Target, a RidA family protein: MSKEIIGETSLGLPFSPAVSAGGFIFLSGQMAFGSDNKLRDGDITIQTRQVLDNIKSILAGIGLGMDAIVKNTVWLTDVEDFPAFNQAYALYFPESPPARSTVRSDLMLSGARIEIEALAIKL

Starting binder, a nanobody: QVQLAESGGGLVQAGGSLRLSCAASGRTFGAFNIGWFRQAPGKERDFVAGINAMNGIIYYADSVKGRFTITRDNYKNTLYLQMDSLKPEDTAVYYCKGLGFYYDSPENYEVWGQGTLVTVSS

A model of the two together, with the target as the first chain:
């Protein structure tokens, strides 16, 4: 078997929280859902931290840290958020940061300011 | 339109148990999250427990941790809430809620069930 589903929470959606294949871990894009299962109200700093903490939690569940991430794709709804996003983001990658794409785009959920899709490597 | 239907409420003595069910029917949809909320008399709706599909994480309100368990049966497309060690303070109407999208619409939806009453007598 070359493909393994990570995260067993299916809600009738055609995607998995993450998939392992070929030595890589492909994570679904994450938005800033908090511990009350709601999208966090807050500015880009609050939402960036929540998104990255969610990614960290997924990786921790399979024995990996944030240093396993090799690529992040970032969607921001507002270009004016870029400096504050960078400041919050940088704290999660203090050394050898992953490759990154950052683009302005609308997102599928109202109130979301950021979505991040991570690609990690099994170490 | 999607509909959520709760069942399993009723009257129970303090210390007892109940199991709530939430069944989805109707228009084809996907959910980013689904969960349970409750509204006690004279209070606002409060979060109880939920599942988020994007990260695979199950969340519980602090007031129910260790007593309530949320589970799901993918075959039956049904969400459950097992409520143990019930207290009079758990008396409320319990609602199932989903947040997601219909496959033929660009907008998100938020859908609530009709609610099921749980009464815990002291």
């Amino acid at each position: 078997m070359s493909k393994e589903i990570i995260g067993e929470t299916s809600l009738g959606l055609p995607f998995s929280p993450a998939v392992s294949a070929g030595g890589f871990i492909f994570l679904s894009g994450q938005m800033a859902f908090g511990s009350d299962n709601k999208l966090r109200d807050g500015d880009i700093t609050i939402q960036t931290r929540q998104v990255l903490d969610n990614i960290k939690s997924i990786l921790a569940g399979i024995g990996l840290g944030m240093d396993a991430i090799v690529k992040n794709t970032v969607w921001l709804t507002d270009v004016e958020d870029f400096p504050a996003f960078n400041q919050a983001y940088a704290l999660y990658f203090p050394e050898s940061p992953p490759a990154r794409s950052t683009v302005r785009s609308d997102l599928m959920l109202s109130g979301a300011r950021i979505e991040i899709e991570a690609l990690a490597i099994k170490l | 339109q999607v509909q959520l239907a709760e069942s399993g409420g009723g009257l129970v003595q303090a210390g007892g148990s109940l199991r709530l069910s939430c069944a989805a029917s109707g228009r084809t949809f996907g959910a980013f999250n689904i969960g349970w909320f409750r509204q006690a008399p004279g209070k606002e709706r409060d979060f109880v427990a939920g599942i988020n599909a994007m990260n695979g994480i199950i969340y519980y309100a602090d007031s129910v941790k260790g007593r309530f368990t949320i589970t799901r049966d993918n075959y039956k497309n049904t969400l459950y809430l097992q409520m143990d060690s019930l207290k009079p303070e758990d008396t409320a109407v319990y609602y199932c809620k989903g947040l997601g999208f219909y496959y033929d619409s660009p907008e998100n939806y938020e859908v609530w069930g009709q609610g099921t009453l749980v009464t815990v007598s002291s």

The site consists mostly of target loops. One presents Leu11, Gly12 and Leu13, another runs through Gln30, Phe33 and Asn37, and a third carries Leu109. A target helix adds Ile58. At the start, the binder's CDR1 meets target Leu11 and Asn37, CDR2 lies along the target's Phe33 loop, and CDR3 reaches target Gly12, Leu13 and Leu109.

Numbering is sequential along each chain and follows no antibody scheme. Residues belong to the binder unless marked as the target's. Each variant is built on the template, the best design so far. All structures and outcomes here are computed predictions, plausible but untested by experiment.

Predicted binding strength for the F32S+N33H+Y103N variant is far lower than for the template. Phe32 only grazes target Leu13 and Phe15, but Asn33 and Tyr103 hydrogen-bond to the target backbone at Asn37 and Gly12, respectively. Disturbing those bonds may be costly, though the variant has no reliable pose and no single swap can be blamed.

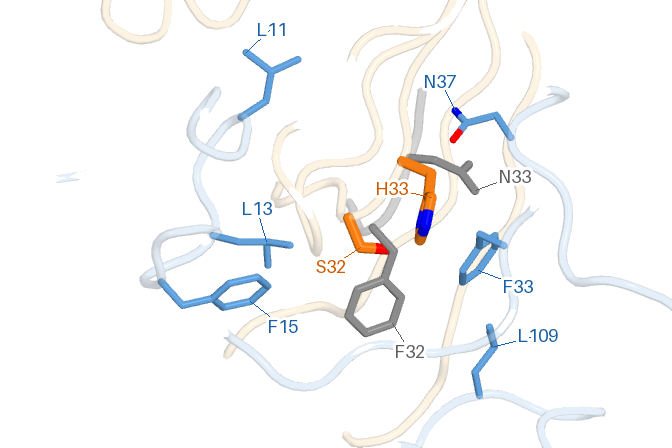
N33H and F32S near target Leu13, Phe15 and Asn37, with old side chains gray, new ones orange and target residues blue. Here and below, any dashes link polar atoms that lie close in one sampled model; the text counts only contacts that most of the models share.

Probably, N52Y leaves the binder holding the target far less tightly, as modelled. Asn52 rests against target Phe33 and hydrogen-bonds to target Asn37. The tyrosine variant cannot be placed with confidence; its ring may be too large for a space that suits a small amide.

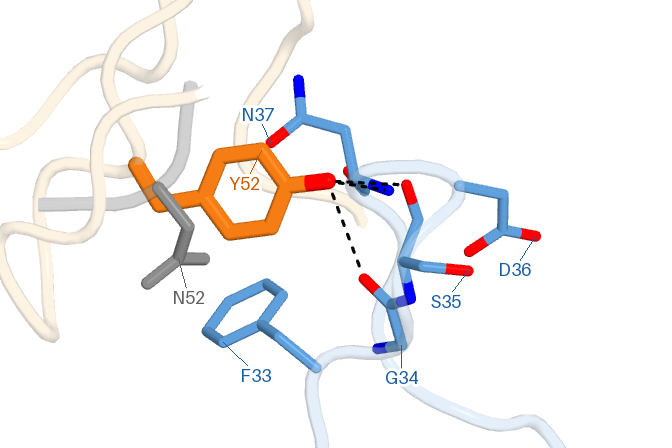
N52Y beside the target loop from Phe33 to Asn37.

With N52L+G56H in place, predicted binding falls steeply, and no clear pose emerges. Leucine is close to asparagine in size, but its side chain cannot hydrogen-bond to target Asn37. Histidine adds a ring where Gly56 just brushes target Pro17. Either change could be responsible.

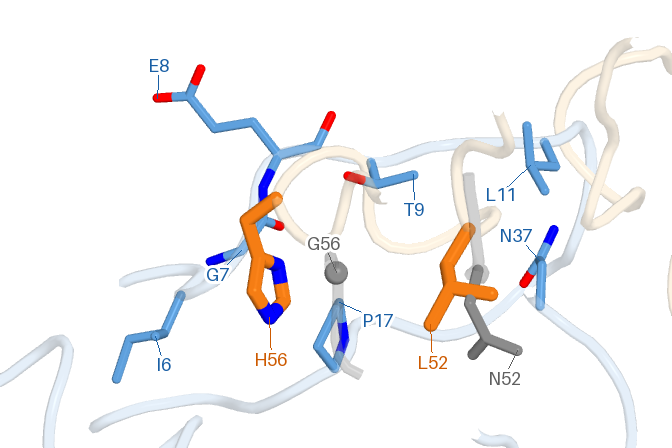
G56H and N52L overlaid on the template's pose, near target Glu8, Pro17 and Asn37.

Introduce G30N+N52R+Y59G and what you get is a large decline in predicted binding. Gly30 skims target Leu11 through Leu13, while Tyr59 lies against target Gly34, Ser35 and Asn37. The new geometry is uncertain, but removing that ring and putting a long, charged arginine at 52 plausibly loosens the hold around target Asn37.

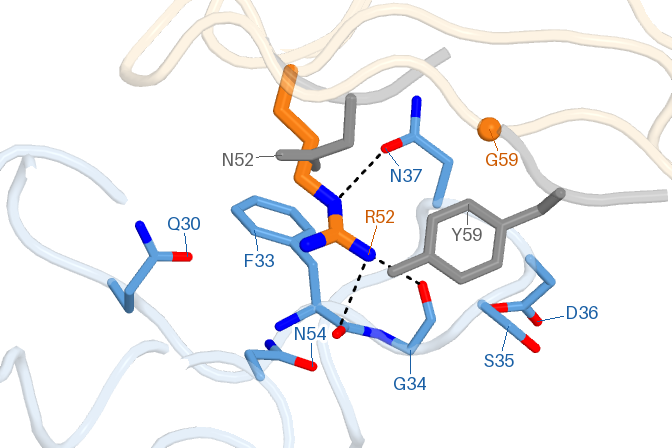
N52R and Y59G with target Phe33, Gly34, Ser35 and Asn37.

Computed binding strength for the F29Y variant seems much lower than for the template. Phe29 hardly reaches target Gly12, and tyrosine adds only a hydroxyl, yet the variant finds no dependable pose. The contacts do not explain this result.

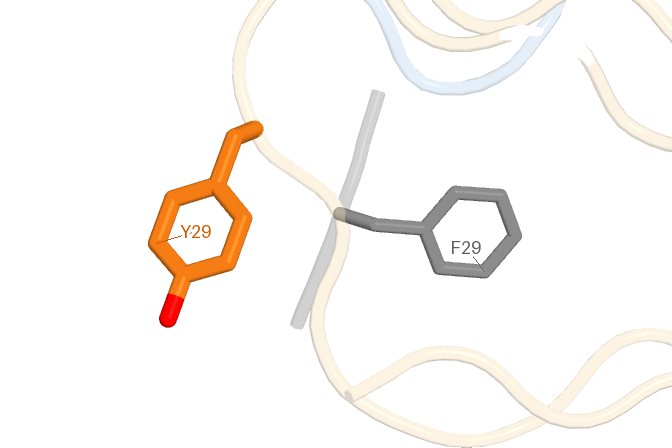
F29Y overlaid on the template's pose, with no target residue near enough to draw.

F29Y+N33F is expected to leave the binder attached far less tightly. Phenylalanine cannot make Asn33's hydrogen bond to the backbone of target Asn37. However, the pose is unresolved and F29Y already does badly alone, so the cost of N33F is unknown.

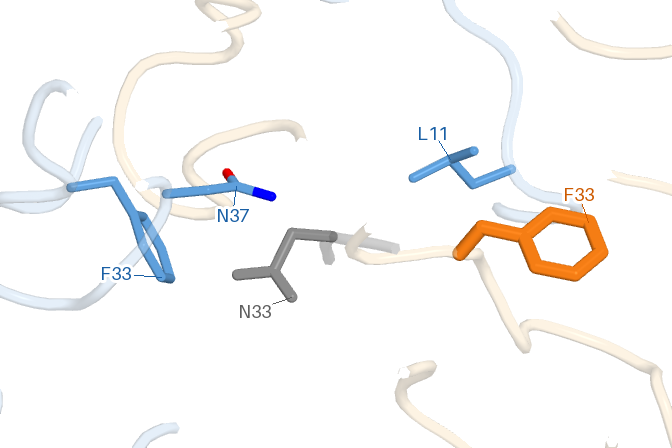
N33F overlaid on the template's pose, near target Leu11, Phe33 and Asn37.

With G30V+G56H in place, modelled binding falls. Both glycines touch the target only lightly, Gly30 around target Gly12 and Gly56 at target Pro17. Glycine allows tight turns and close approaches that larger residues may obstruct, although there is no trustworthy pose to check this against.

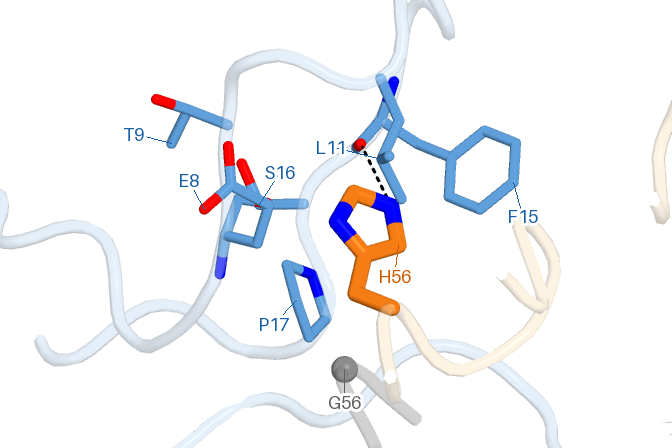
G56H near target Glu8, Phe15 and Pro17.

Introduce F32I+N55Q and you get a large improvement in predicted binding. Where Phe32 grazes target Leu13 and Phe15, the branched Ile32 makes hydrophobic contact with target Phe33. Gln55 keeps Asn55's contact with target Ile58 and, being one carbon longer, also reaches target Asn54, packing against it and hydrogen-bonding to its backbone. These gains apparently outweigh the packing lost between Asn52 and target Phe33, and between Tyr59 and target Gly34 and Asn37. Neither swap can take sole credit, and both enter the template.

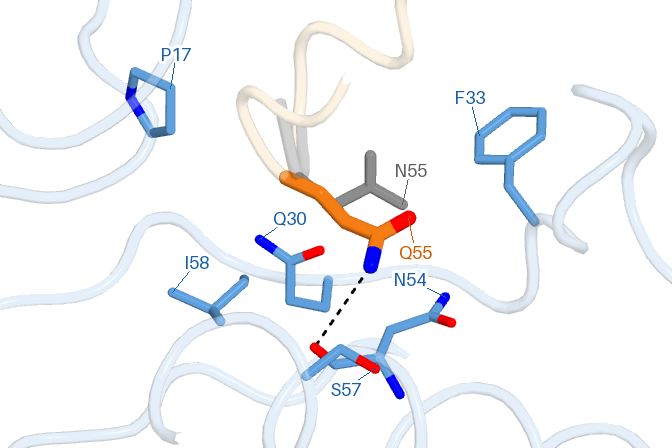
N55Q with target Asn54, Ser57 and Ile58.

Predicted binding strength for the G56A+L99F variant is far below that of the new template. There, Gly56 forms a backbone-to-backbone hydrogen bond with target Glu8; Ala56 instead presses on target Phe15 and Pro17. Leu99 touches both target Phe33 and Leu109, whereas Phe99 keeps only the latter. The binder shifts, and Ala31 and Met54 lose their backbone hydrogen bonds to target Leu11 and Gln30. Added bulk may be pushing it out of position.

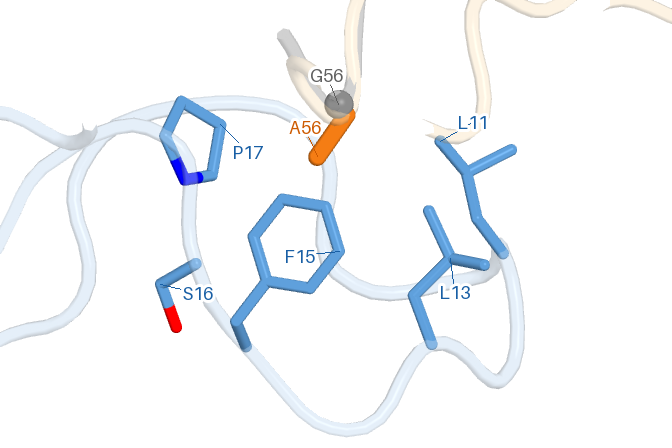
G56A near target Phe15 and Pro17, with the old binder overlaid on the new pose.

Probably, N33P+G56Q+Y59K leaves the modelled binder gripping much less tightly. In the template, Asn33 sits against target Phe33 and Asn37, Gly56 bonds to target Glu8, and Tyr59 meets target Ser35. Proline constrains the backbone, glutamine adds bulk, and lysine trades a ring for a charge. With no convincing pose, any of these could be the cause.

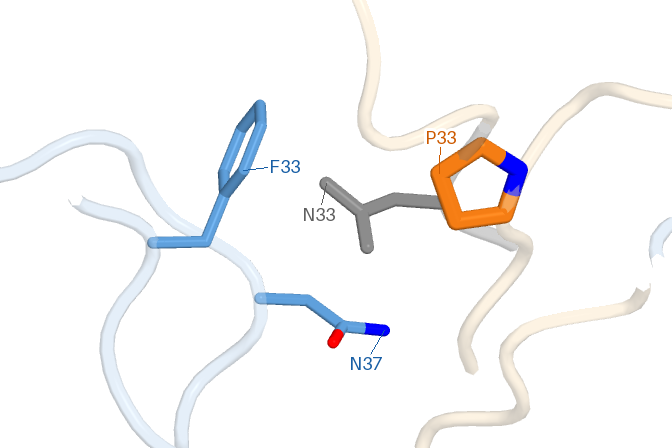
N33P overlaid on the template's pose, beside target Phe33 and Asn37.

With G50D+N52D+L99P in place, expected binding falls sharply, and the binder's placement is unclear. Gly50 and Asn52 lie at the fringe of target Asn37, so the new carboxylates might be repelled by neighboring target Asp36. Proline also removes the leucine side chain that spans target Phe33 and Leu109.

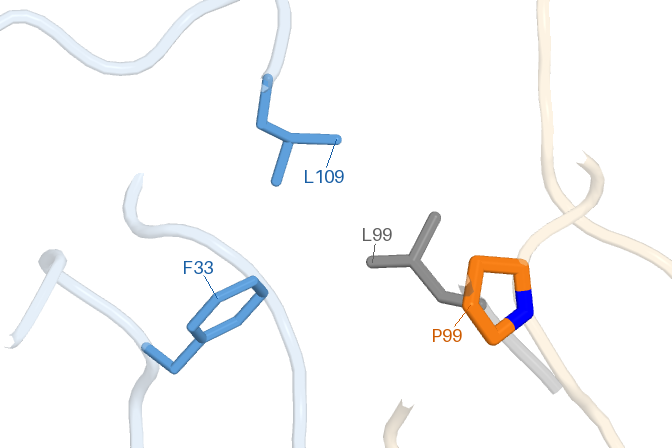
L99P overlaid on the template's pose, beside target Phe33 and Leu109.

Introduce M54Y+I58Y and the result is a decline in computed binding. Like Met54, Tyr54 contacts target Met31 and Phe33 and bonds through its backbone to target Gln30, but it trades packing on that glutamine for target Phe15. Binder Ile58 leans on target Glu8, which Tyr58 scarcely reaches. Ile51 and Asn52 gain packing, while Leu99 loses target Leu109. The larger rings seem to rearrange contacts without improving the fit.

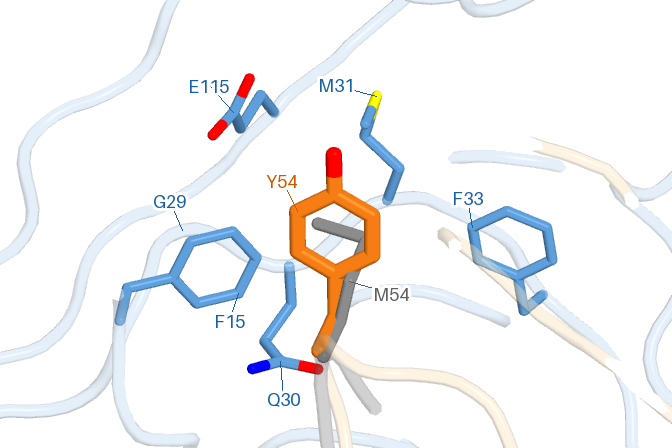
M54Y among target Phe15, Gln30, Met31 and Phe33.

Binding strength for the Y103D variant is predicted to be far lower than for the template. Tyr103 lies across target Gly12, Leu13 and Pro14 and hydrogen-bonds to that glycine's backbone. No firm pose is found with aspartate, which is presumably too short and too polar to cover this largely nonpolar patch.

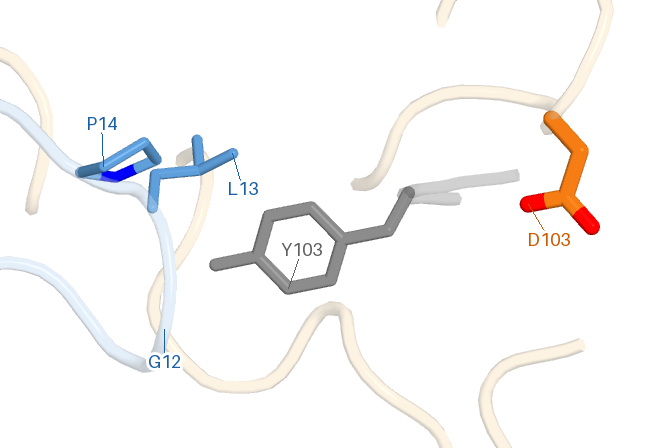
Y103D overlaid on the template's pose, beside target Gly12, Leu13 and Pro14.

L99Y+N108L probably leaves the binder far more loosely bound, according to the prediction. Both positions still contact target Leu109, but Tyr99 loses target Phe33, just as Phe99 does. Met54 loses its packing on target Gln30 and Phe33, and Phe37 parts from target Lys38. New hydrogen bonds from Asn52 to target Asn37 and from Asn74 to target Thr9 do not appear to compensate. Aromatic rings may fit poorly at 99, though neither is tested alone.

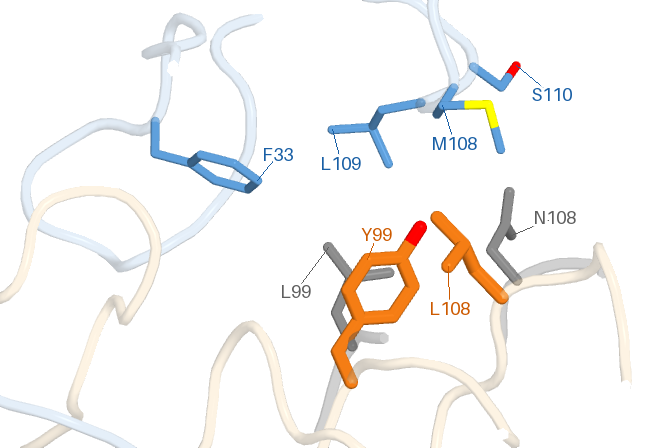
N108L and L99Y with target Phe33, Met108, Leu109 and Ser110.

With A53G in place, predicted binding rises. Alanine and glycine both make only glancing contacts, including target Ser10, Phe15 and Pro17. The gains appear elsewhere: Ile51 meets target Ser10, Gln55 hydrogen-bonds to the backbone of target Phe33, and framework Asn74 reaches target Leu11. Removing the methyl group may let CDR2 settle more closely. Gly53 joins the template.

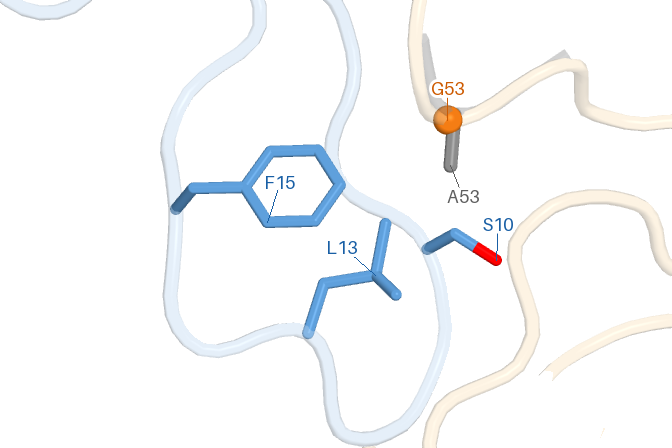
A53G near target Ser10, Leu13 and Phe15.

Introduce N33S+I51L+Q55S and what you get is an improvement in modelled binding. In the current template Asn33 merely rests on target Asn37, whereas the small hydroxyl-bearing Ser33 hydrogen-bonds to both its backbone and its side chain. Leu51 keeps isoleucine's contact with target Ser10 and backbone bond to target Asn37, and adds packing on target Glu8. Ser55 retains target Ile58 but gives up glutamine's contacts with target Phe33 and Asn54. Meanwhile, Tyr59 regains target Gly34 and Asn37, and Arg72 meets target Glu8. The swaps' separate effects are unknown, and all three pass into the template.

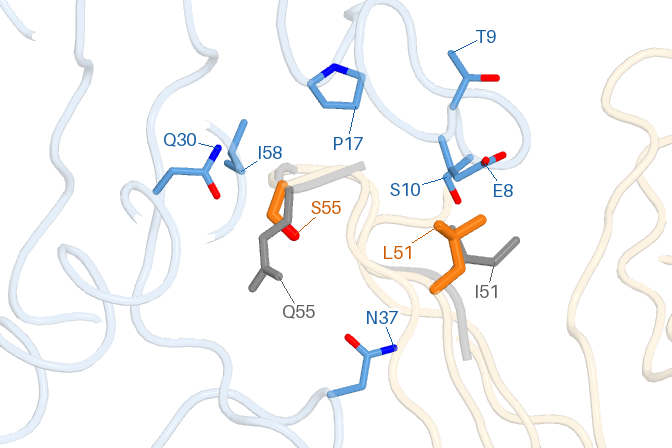
Q55S and I51L with target Glu8, Ser10, Asn37 and Ile58.

Computed binding strength for the A31D variant seems far lower than for the template. Ala31 nestles against target Leu11, and its backbone hydrogen-bonds to target Ser10 and Leu11. Asp31 keeps only the bond to the leucine. Leu51 and Asn74 also lose their packing on those two target residues, although Phe101 gains target Met108. A carboxylate likely sits poorly beside a hydrophobic side chain that suits a methyl group.

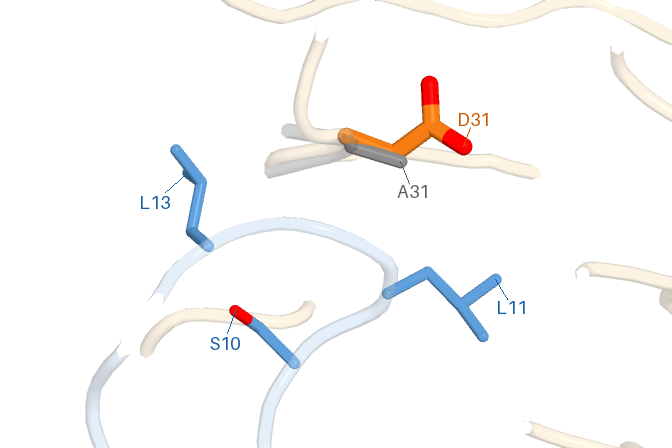
A31D beside target Ser10, Leu11 and Leu13.

The best design overall carries F32I+N33S+I51L+A53G+N55S, with position 55 reaching serine by way of glutamine. It is predicted to bind far better than the start, and its interface is modelled with confidence.

Final binder: QVQLAESGGGLVQAGGSLRLSCAASGRTFGAISIGWFRQAPGKERDFVAGLNGMSGIIYYADSVKGRFTITRDNYKNTLYLQMDSLKPEDTAVYYCKGLGFYYDSPENYEVWGQGTLVTVSS

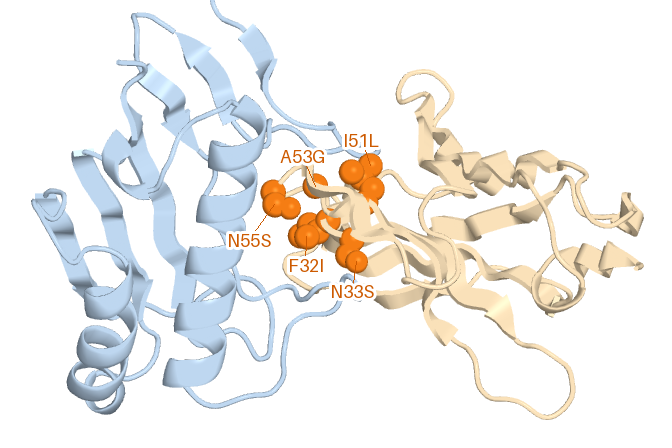
The whole final complex, with the target pale blue, the binder pale orange and side chains that differ from the start as orange spheres.

The predictions favor a binder that surrounds target Phe33 and Leu109 with nonaromatic hydrophobic side chains: Ile32 touches both, Met54 covers the phenylalanine, and Leu99 the leucine. At target Asn37 they favor small hydrogen-bonding partners, Ser33 and Asn52, supported by the backbone of Leu51 and the rings of Phe47 and Tyr59. The target stretch from Glu8 to Pro14 suits a small nonpolar Ala31 and an aromatic Tyr103, with Phe101 alongside and framework Arg72 forming a salt bridge to target Glu8. Asn108 adds hydrogen bonds to the target backbone at Met108 and Ser110. Within CDR2, glycine is preferred at 53 and probably at 56, while 55 accepts polar side chains of different lengths.

The clearest things to avoid, each predicted from a lone swap, are aspartate at 31 or 103 and tyrosine at 29 or 52. Combined swaps suggest, less firmly, avoiding aromatic rings at 33, 54 and 99, proline at 33 or 99, and added bulk at Gly30 or Gly56.